Interviewer: The target is the diguanylate cyclase DgcM from Guyparkeria sp.

Target sequence: MVLFDIDWFKSVNDRFGHPVGDRTLIELTHRVAAILREADQFGRWGGEEFLVLAAHTDLRGATVLAERIRRAVADAPFPGVGPVSVSLGVAEMRFGWTLAMLTERADAALYEAKATGRDRVVVAPA

Starting minibinder: SKRLNRKELEEEFKYDIFGIYSKEAIELSKYNTEAAIDRQVAFFKYLREQGPEKEAKEFLKKMKKKSPKNKRIMAVLNA

Predicted complex (target, then binder):
Amino acid sequence: MVLFDIDWFKSVNDRFGHPVGDRTLIELTHRVAAILREADQFGRWGGEEFLVLAAHTDLRGATVLAERIRRAVADAPFPGVGPVSVSLGVAEMRFGWTLAMLTERADAALYEAKATGRDRVVVAPA
Amino acid sequence: SKRLNRKELEEEFKYDIFGIYSKEAIELSKYNTEAAIDRQVAFFKYLREQGPEKEAKEFLKKMKKKSPKNKRIMAVLNA
């Protein structure tokens, strides 16, 4: 599982208005979808959070995917906004965990990514 | 890849887990060790609580119809 957030997205809306913020979300989803496999599931988890369910992928593979997402977002400026980055948390499913327990691990890692400077991947401990 | 909302992502997770744990539960049913029974009980409980409602009910009903001899397995299937 990869959980991620657009860095400073409130600032994008405040500076450029909600229609530009909405186009930024759409452009983000296009960049992310272009690098995902057919079996990967991707979508909006919360207001500004996105989730990837990486099928048949261990923690190392999910970490590589998270870094590819980070680079694809940073690779080119967003129309009408300029440079945008994401912060990402990665967690691996363990036997007997609920979706809530798995997302809690990824969310803690995402929080650490933001707290340590943003524009980075943090991996939850096994 | 399909772009999903939160509810659709939650359902995809349930189906992913159902596919894995139902197959593992069937494989473990070939063994009578305490470890295999413990894991089967855990898979059946998990699927009842966290699996996709219709598919989990159908799977558990199917497993019950096989009339497993172990009392702990029958107890969880009858819950």
């Amino acid at each position: 599982m990869v959980l991620f957030d657009i860095d400073w997205f409130k600032s994008v809306n405040d500076r450029f208005g909600h229609p530009v913020g909405d186009r930024t979300l759409i452009e983000l989803t296009h960049r992310v979808a272009a690098i995902l496999r057919e079996a990967d599931q991707f979508g909006r988890w919360g207001g500004e959070e996105f989730l990837v369910l990486a099928a048949h992928t261990d923690l190392r593979g999910a970490t590589v995917l998270a870094e590819r997402i980070r680079r694809a977002v940073a690779d080119a400026p967003f129309p009408g906004v300029g440079p945008v980055s994401v912060s990402l948390g990665v967690a691996e499913m363990r036997f007997g965990w609920t979706l809530a327990m798995l997302t809690e691990r990824a969310d803690a890692a995402l929080y650490e990514a933001k707290a340590t400077g943003r524009d980075r991947v943090v991996v939850a401990p096994a | 890849s399909k772009r999903l909302n939160r509810k659709e992502l939650e359902e995809e997770f349930k189906y992913d887990i159902f596919g894995i744990y139902s197959k593992e539960a069937i494989e473990l049913s070939k063994y009578n060790t305490e470890a295999a029974i413990d894991r089967q009980v855990a898979f059946f409980k998990y699927l009842r609580e966290q699996g996709p409602e219709k598919e989990a009910k159908e799977f558990l009903k199917k497993m019950k119809k096989k009339s497993p001899k172990n009392k702990r397995i029958m107890a969880v299937l009858n819950a």

All structures and binding effects here are computed by a model, not measured.

What does Leu9Ile, in the binder's first helix, do?

Designer: By the model, it makes the design less likely to bind. Leu9 nestles among the target's Gln41, Phe42, Gly43, Trp45, Leu51 and Leu53, all on strands, while the isoleucine variant cannot be placed reliably. Both side chains are hydrophobic and equal in size, so shape probably matters: isoleucine branches closer to the backbone. The starting design remains the incumbent, the best so far and the base for the next variant.

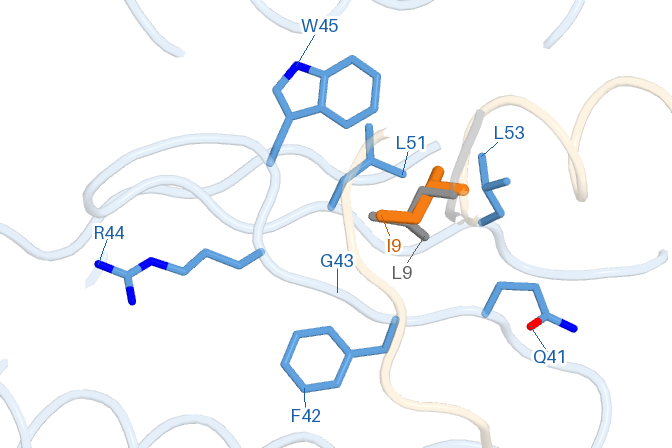
Leu9Ile is shown with the old side chain gray, the new one orange, and target residues including Trp45, Leu51 and Leu53 blue. Dashes in these pictures mark polar contacts in a single prediction; a bond that most other predictions lack is treated as absent in the text.

Interviewer: And Arg6Phe, earlier in that helix?

Designer: Predicted binding becomes far less likely. Arg6 lies against the target's Trp45 and forms a backbone-to-backbone hydrogen bond with its Arg44. The variant has no dependable pose. Phenylalanine could make the same backbone bond, so I suspect the loss lies in the side chain, since arginine's positive charge suits an aromatic ring.

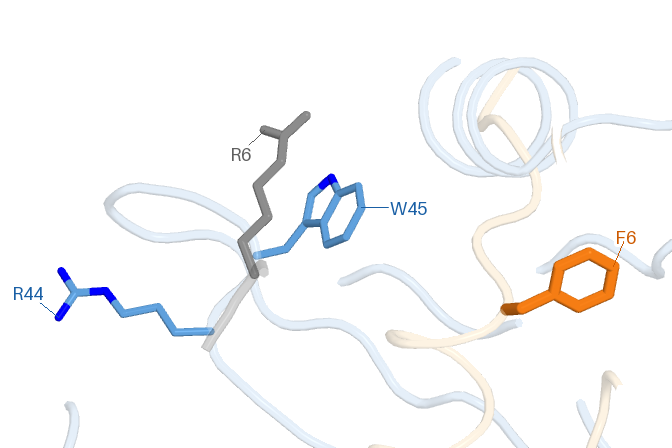
Arg6Phe is overlaid on the earlier pose, with target Arg44 and Trp45.

Interviewer: What about Lys2Gly in the opening loop, Glu12Asp in the first helix and Tyr46Gln in the second?

Designer: Together they leave the design less likely to bind in the model, with its position uncertain. On the target, Lys2 only grazes Gln41 and Phe42, Glu12 rests against Gln41, and Tyr46 covers Gly96 and Trp97 while hydrogen bonding to the Trp97 backbone. The tyrosine seems to have the most to lose, but the three effects cannot be separated.

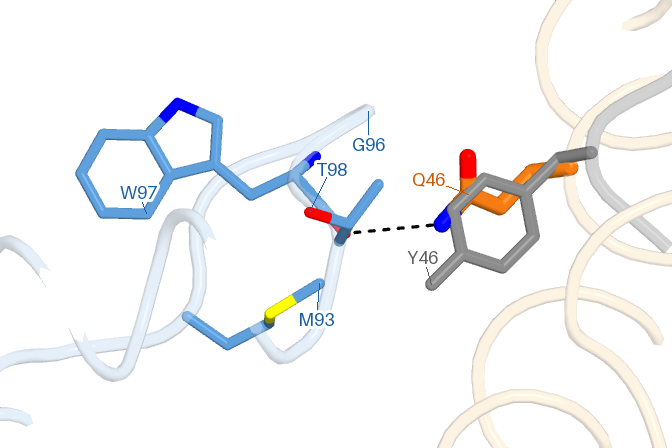
Tyr46Gln is shown with target Met93, Gly96, Trp97 and Thr98.

Interviewer: How does Glu10Tyr fare, in the first helix?

Designer: The model finds it much less likely to bind. Glu10 touches the target's Trp45 and Leu99, neighbours that might seem to welcome a ring, yet no trustworthy placement emerges with tyrosine. Perhaps the space takes only a slimmer, more flexible side chain.

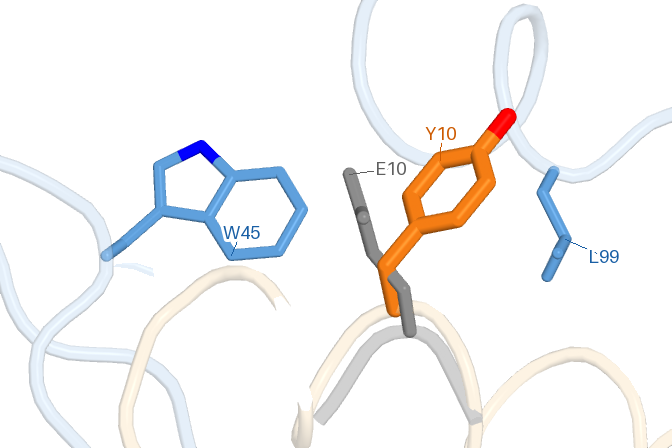
Glu10Tyr appears with target Trp45 and Leu99.

Interviewer: What happens with Leu4Glu, in the opening loop?

Designer: The modelled chance of binding drops steeply. Leu4 leans on the target's Gln41, and its backbone hydrogen bonds to those of target Phe42 and Arg44. With glutamate the pose is unresolved. Leucine may shelter those bonds from water, whereas a charged group is costly to bury beside them.

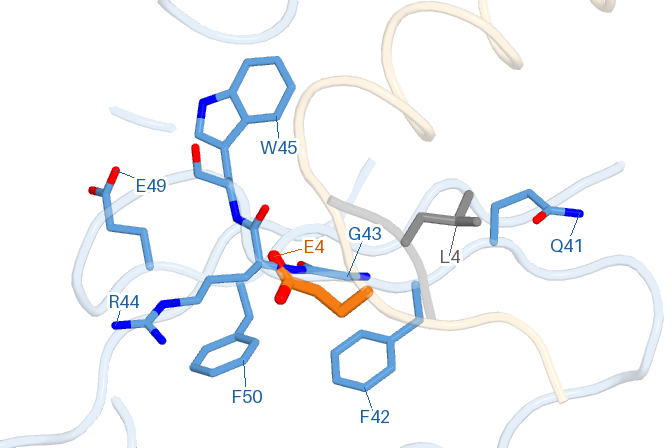
Leu4Glu is overlaid on the earlier pose, with target residues including Gln41, Phe42 and Arg44.

Interviewer: Suppose Arg3Asn in the loop comes with Glu12Ser and Tyr21Met in the first helix.

Designer: That variant is predicted to be less likely to bind, and its contacts are uncertain. In the incumbent, Arg3 skims the target's Thr29, His30, Ala33 and Phe42, and Glu12 meets its Gln41. Tyr21 lies against target Phe95 and hydrogen bonds to the backbone of the neighbouring Gly96. Methionine has neither ring nor hydroxyl, which may matter, though any of the three mutations could contribute.

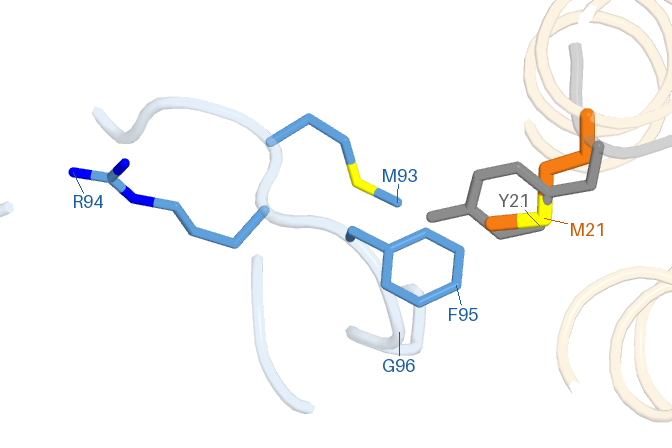
Tyr21Met is shown with target Met93, Arg94, Phe95 and Gly96.

Interviewer: And Leu4Asp, back in the loop?

Designer: It is far less likely to bind, by the model. Leucine's contact with target Gln41 and its backbone pairing give way to an arrangement too doubtful to interpret. Both acidic residues fare badly here, which suggests the trouble is charge or lost hydrophobic surface more than length.

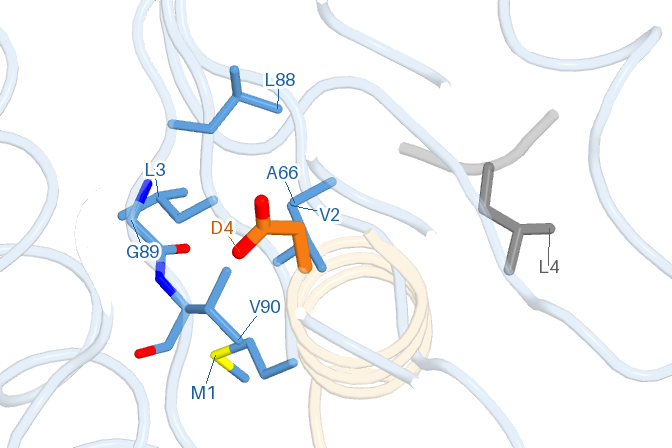
Leu4Asp is overlaid on the earlier pose, with target residues including Val2, Leu3 and Leu88.

Interviewer: What does Phe13Tyr do in the first helix?

Designer: It lowers the predicted likelihood of binding. Phe13 sits in a largely hydrophobic patch formed by the target's Met93, Thr98, Leu99 and Leu102. The variant has no secure pose, but the added hydroxyl plausibly gives up water without finding a hydrogen-bond partner.

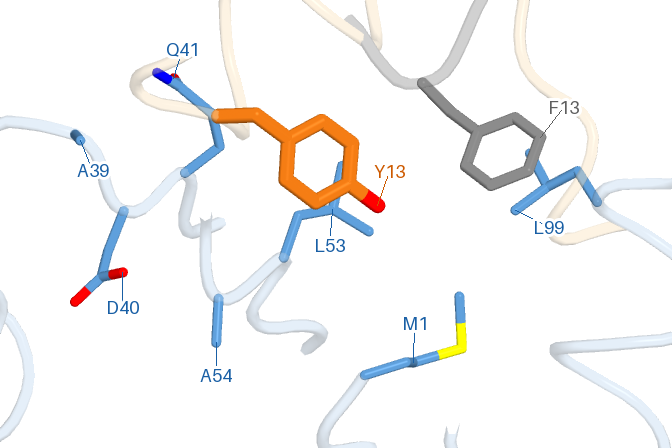
Phe13Tyr is overlaid on the earlier pose, with target residues including Gln41, Leu53 and Leu99.

Interviewer: What if Arg6Tyr, Leu9Ile and Phe13Trp are combined along that helix?

Designer: Binding is then much less likely in the model, which cannot settle on a placement. The original residues span the target from Trp45 across Leu51 and Leu53 to Met93 and Leu99. Leu9Ile is unfavorable alone, as is another aromatic at position 6, so this says little about the tryptophan itself.

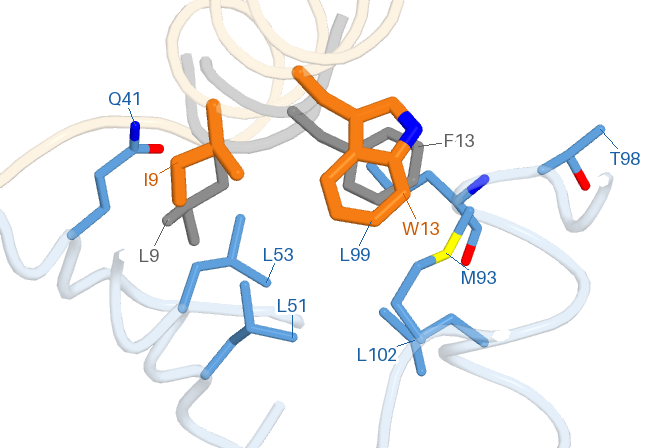
Leu9Ile and Phe13Trp appear with target residues including Leu51, Leu53, Met93 and Leu99.

Interviewer: How about Arg39Ile, in the second helix?

Designer: The prediction is that it is far less likely to bind. Arg39 only brushes the target's Phe95, and the variant gives no reliable structure to compare. The contacts don't explain so large a drop.

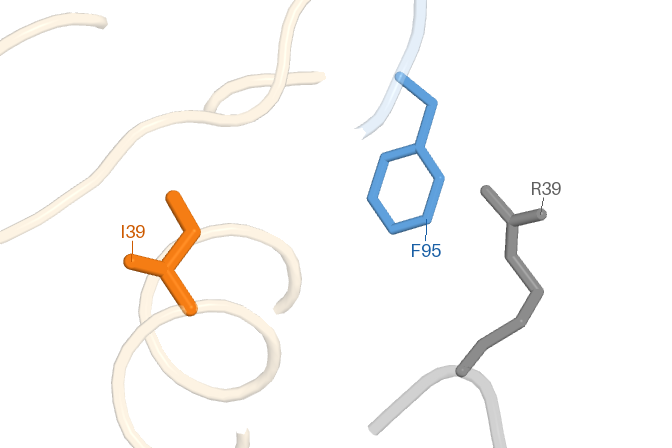
Arg39Ile is overlaid on the earlier pose, with target Phe95.

Interviewer: And Gln50Tyr, further along the same helix?

Designer: The computed likelihood of binding falls sharply. Gln50 rests against Thr98 in a target loop, and with tyrosine the binder's position is unclear. A rigid ring may be too bulky where glutamine can bend to fit.

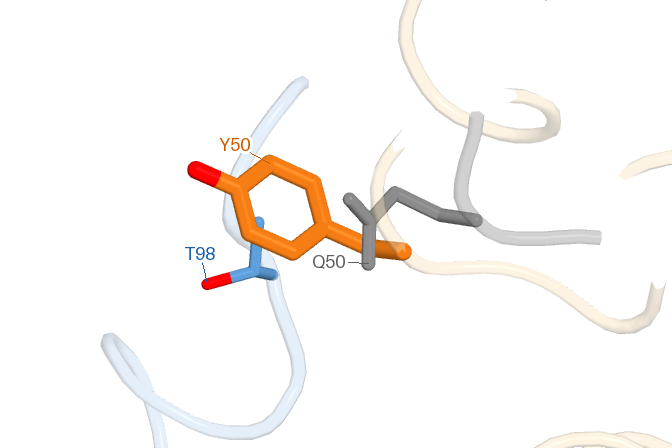
Gln50Tyr is overlaid on the earlier pose, with target Thr98.

Interviewer: Glu12Lys reverses a charge in the first helix. What follows?

Designer: By the model, it is about as likely to bind as the incumbent, which is still the starting design. Lysine keeps the contact with target Gln41 and also reaches Leu53, while the binder's Arg6 loses its backbone bond to target Arg44. Gain and loss may cancel, and a negative charge seems unnecessary here. The mutation is not carried forward.

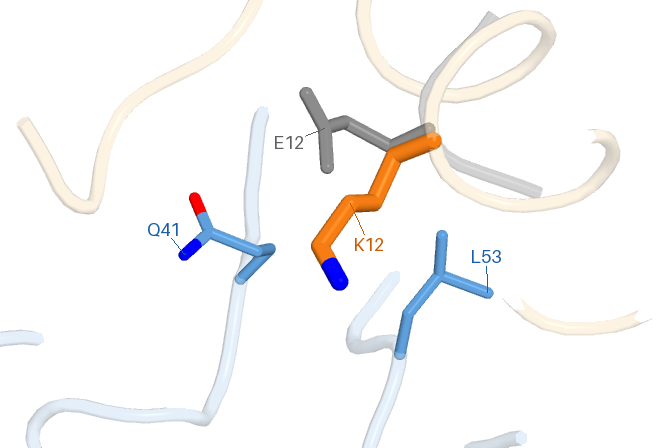
Glu12Lys is shown with target Gln41 and Leu53.

Interviewer: What of Ser1Lys and Lys2Arg at the binder's tip, together with Leu9Tyr?

Designer: That combination is much less likely to bind, according to the model, and has no well-defined pose. Ser1 touches the target's Leu36 and Lys2 hardly engages, but Leu9 is surrounded by the target's strand residues. A large polar ring could crowd that site, although the other mutations may share the blame.

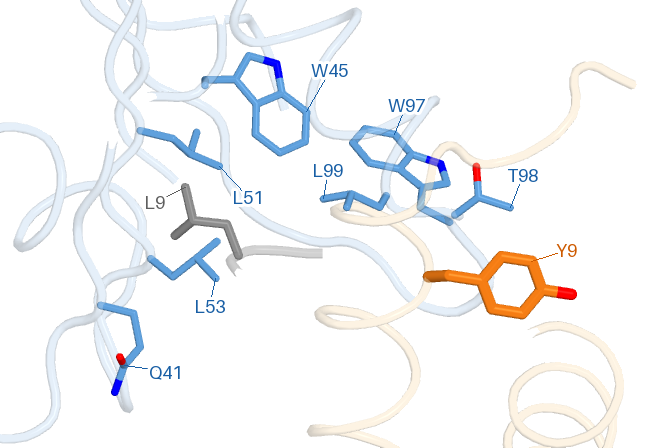
Leu9Tyr is overlaid on the earlier pose, with target residues including Trp45, Leu51 and Leu53.

Interviewer: And Leu9His by itself?

Designer: The model makes binding far less likely. Leucine's fit against target Trp45, Leu51 and Leu53 is replaced by no convincing arrangement. Histidine is flat and polar, and alongside the isoleucine and tyrosine results it suggests a site that needs both leucine's shape and its hydrophobicity.

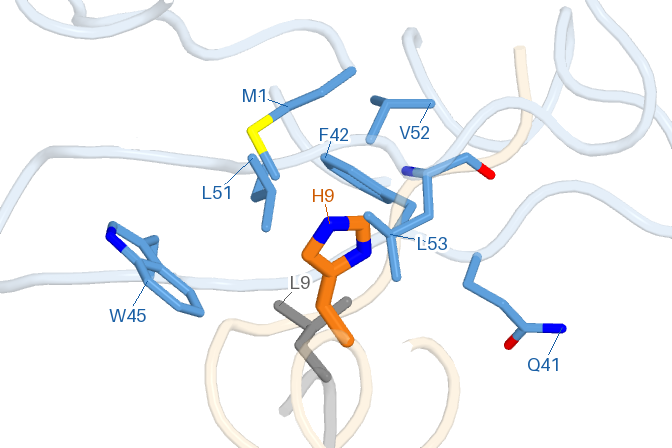
Leu9His is overlaid on the earlier pose, with target residues including Phe42, Trp45 and Leu53.

Interviewer: What does Arg3Val do in the opening loop?

Designer: This variant is far more likely to bind, by the model, and becomes the incumbent. Where arginine only skims the surface, valine settles against the target's Thr29 and Phe42. The binder's Leu4 also gains target Phe42 and its Tyr46 gains target Phe95, though Leu9 lets go of target Gln41. Valine is compact, hydrophobic and comfortable in an extended backbone, so it may steady the loop along the target's strand.

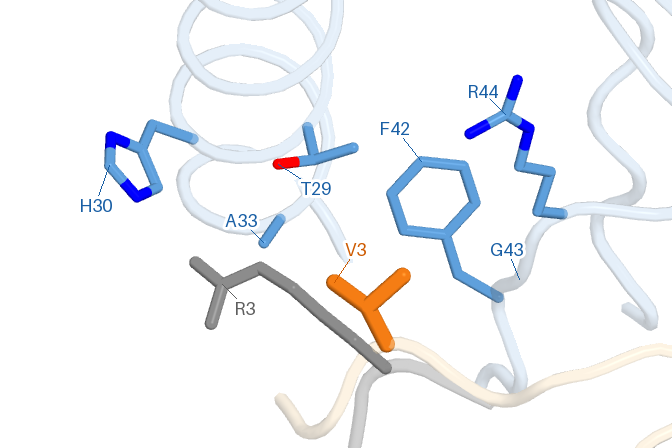
Arg3Val is shown with target residues including Thr29, His30, Ala33 and Phe42.

Interviewer: With Val3 in place, what about Phe43Ile in the second helix?

Designer: Predicted binding becomes more likely, so the incumbent now carries Val3 and Ile43. Isoleucine touches the target's Phe95 as phenylalanine does, and the binder's Arg39 now lies against that ring too. The smaller side chain may let the helix fit more closely around it.

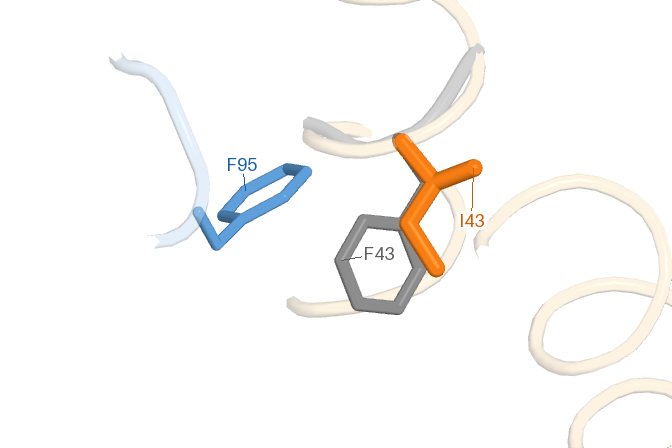
Phe43Ile appears with target Phe95.

Interviewer: How does Asp16Arg in the first helix do with Arg39Met and Tyr46Phe in the second?

Designer: They make the design far less likely to bind in the model, and none is kept. Asp16 scarcely reaches the target's Leu53 and Ala55, whereas arginine contacts both and hydrogen bonds to the backbones of target Ala39 and Leu53. Met39 still meets target Phe95. Phe46 stays on target Gly96 and Trp97 but loses Phe95 and, lacking a hydroxyl, the bond to the Trp97 backbone.

Elsewhere, the binder's Phe13 gains target Leu102, while Leu9 loses target Phe42 and Leu53. Earlier variants that replace Arg39 or Tyr46 also suffer, so both are suspects, but neither is isolated here. New hydrogen bonds do not guarantee a better design.

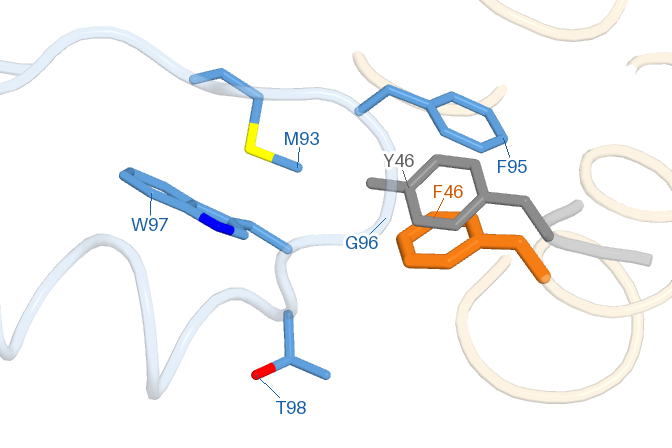
Tyr46Phe is shown with target residues including Phe95, Gly96 and Trp97.

Interviewer: And Glu12Ala and Phe13Trp in the first helix, with Ala75Glu in the fourth?

Designer: The model rates this variant more likely to bind, and all three mutations join the incumbent. Alanine keeps the contact with target Gln41. Tryptophan retains the target's Met93, Thr98 and Leu99 and extends to its Leu53, which the binder's Leu9 gives up. Position 75 has no lasting contact with the target in either form. The broader ring may fill the hydrophobic patch without tyrosine's protruding hydroxyl, but it cannot take sole credit, and it also appears in an earlier unfavorable combination.

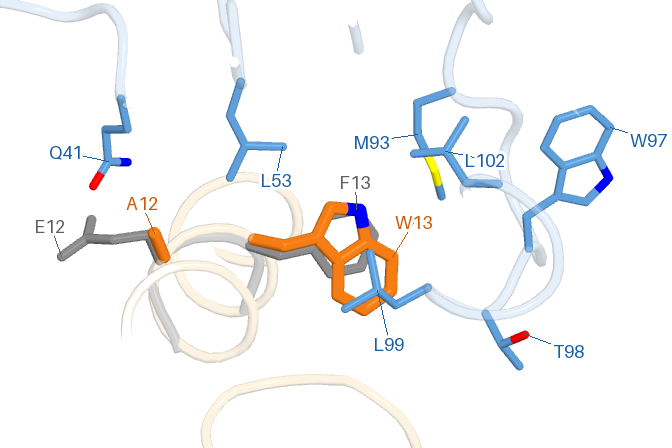
Phe13Trp and Glu12Ala appear with target residues including Gln41, Leu53, Met93 and Leu99.

Interviewer: What about Leu4His in the loop, with Ile20Phe and Tyr21Leu in the first helix?

Designer: Binding is predicted to be much less likely, so the incumbent stands. His4 preserves leucine's contacts and backbone bonds and adds a hydrogen bond to target Gln41. Position 20 makes no consistent target contact before or after. Leu21 still touches target Phe95 but cannot make the hydrogen bond that Tyr21, in this incumbent, gives to that residue's backbone. The binder's Leu9 and Ile17 pick up target Gln41 and Met93 respectively, while Tyr46 no longer rests against target Trp97. Losing the tyrosine or putting a polar residue at position 4 could each be responsible.

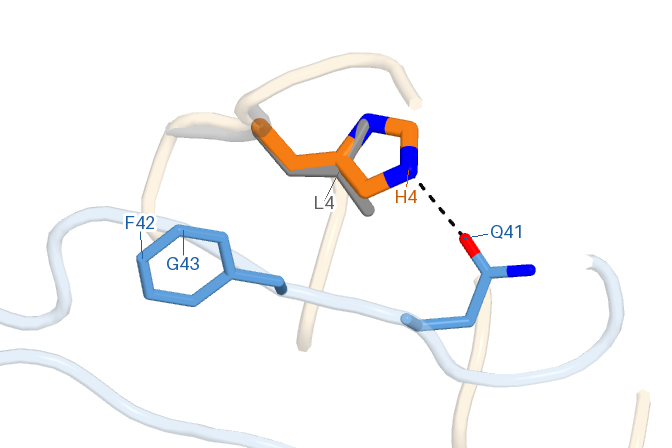
Leu4His is shown with target Gln41, Phe42 and Gly43.

Interviewer: Which design comes out best overall?

Designer: The one carrying Arg3Val, Glu12Ala, Phe13Trp, Phe43Ile and Ala75Glu. By the model it is far more likely to bind than the start, and its interface is predicted with confidence.

Its sequence is: SKVLNRKELEEAWKYDIFGIYSKEAIELSKYNTEAAIDRQVAIFKYLREQGPEKEAKEFLKKMKKKSPKNKRIMEVLNA

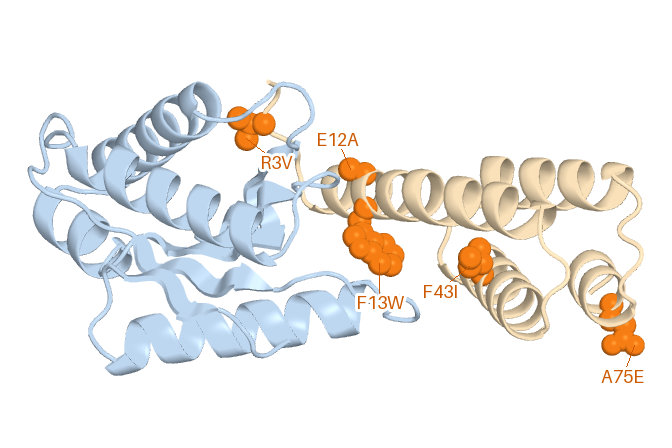
The whole final complex shows the target in pale blue and the binder in pale orange, with side chains that differ from the start as orange spheres.

Interviewer: So what does this target want from a binder?

Designer: The predictions favor covering two neighbouring surfaces. Along the target's strand from Gln41 to Trp45, they favor a compact hydrophobic residue at binder position 3, leucine at 4 and arginine at 6, the last two pairing with the target's backbone. Leucine suits position 9, against target Trp45 and Leu51, with glutamate beside it at 10. Position 13 takes phenylalanine or, in the best combination, tryptophan, reaching target Leu53, Met93 and Leu99. Position 12 looks more tolerant.

Around the target's loop from Phe95 to Thr98, they favor the binder's Arg39, Ala42 and Ile43 gathered at Phe95, tyrosines at 21 and 46 that hydrogen bond to the loop's backbone, and glutamine at 50.

They argue against acidic residues at binder position 4, isoleucine or polar rings at 9, tyrosine at 13, isoleucine at 39, and the aromatic replacements tried at 6, 10 and 50. In these predictions, a side chain that fits its site and preserves the hydrogen bonds around it appears to count for more than added bulk.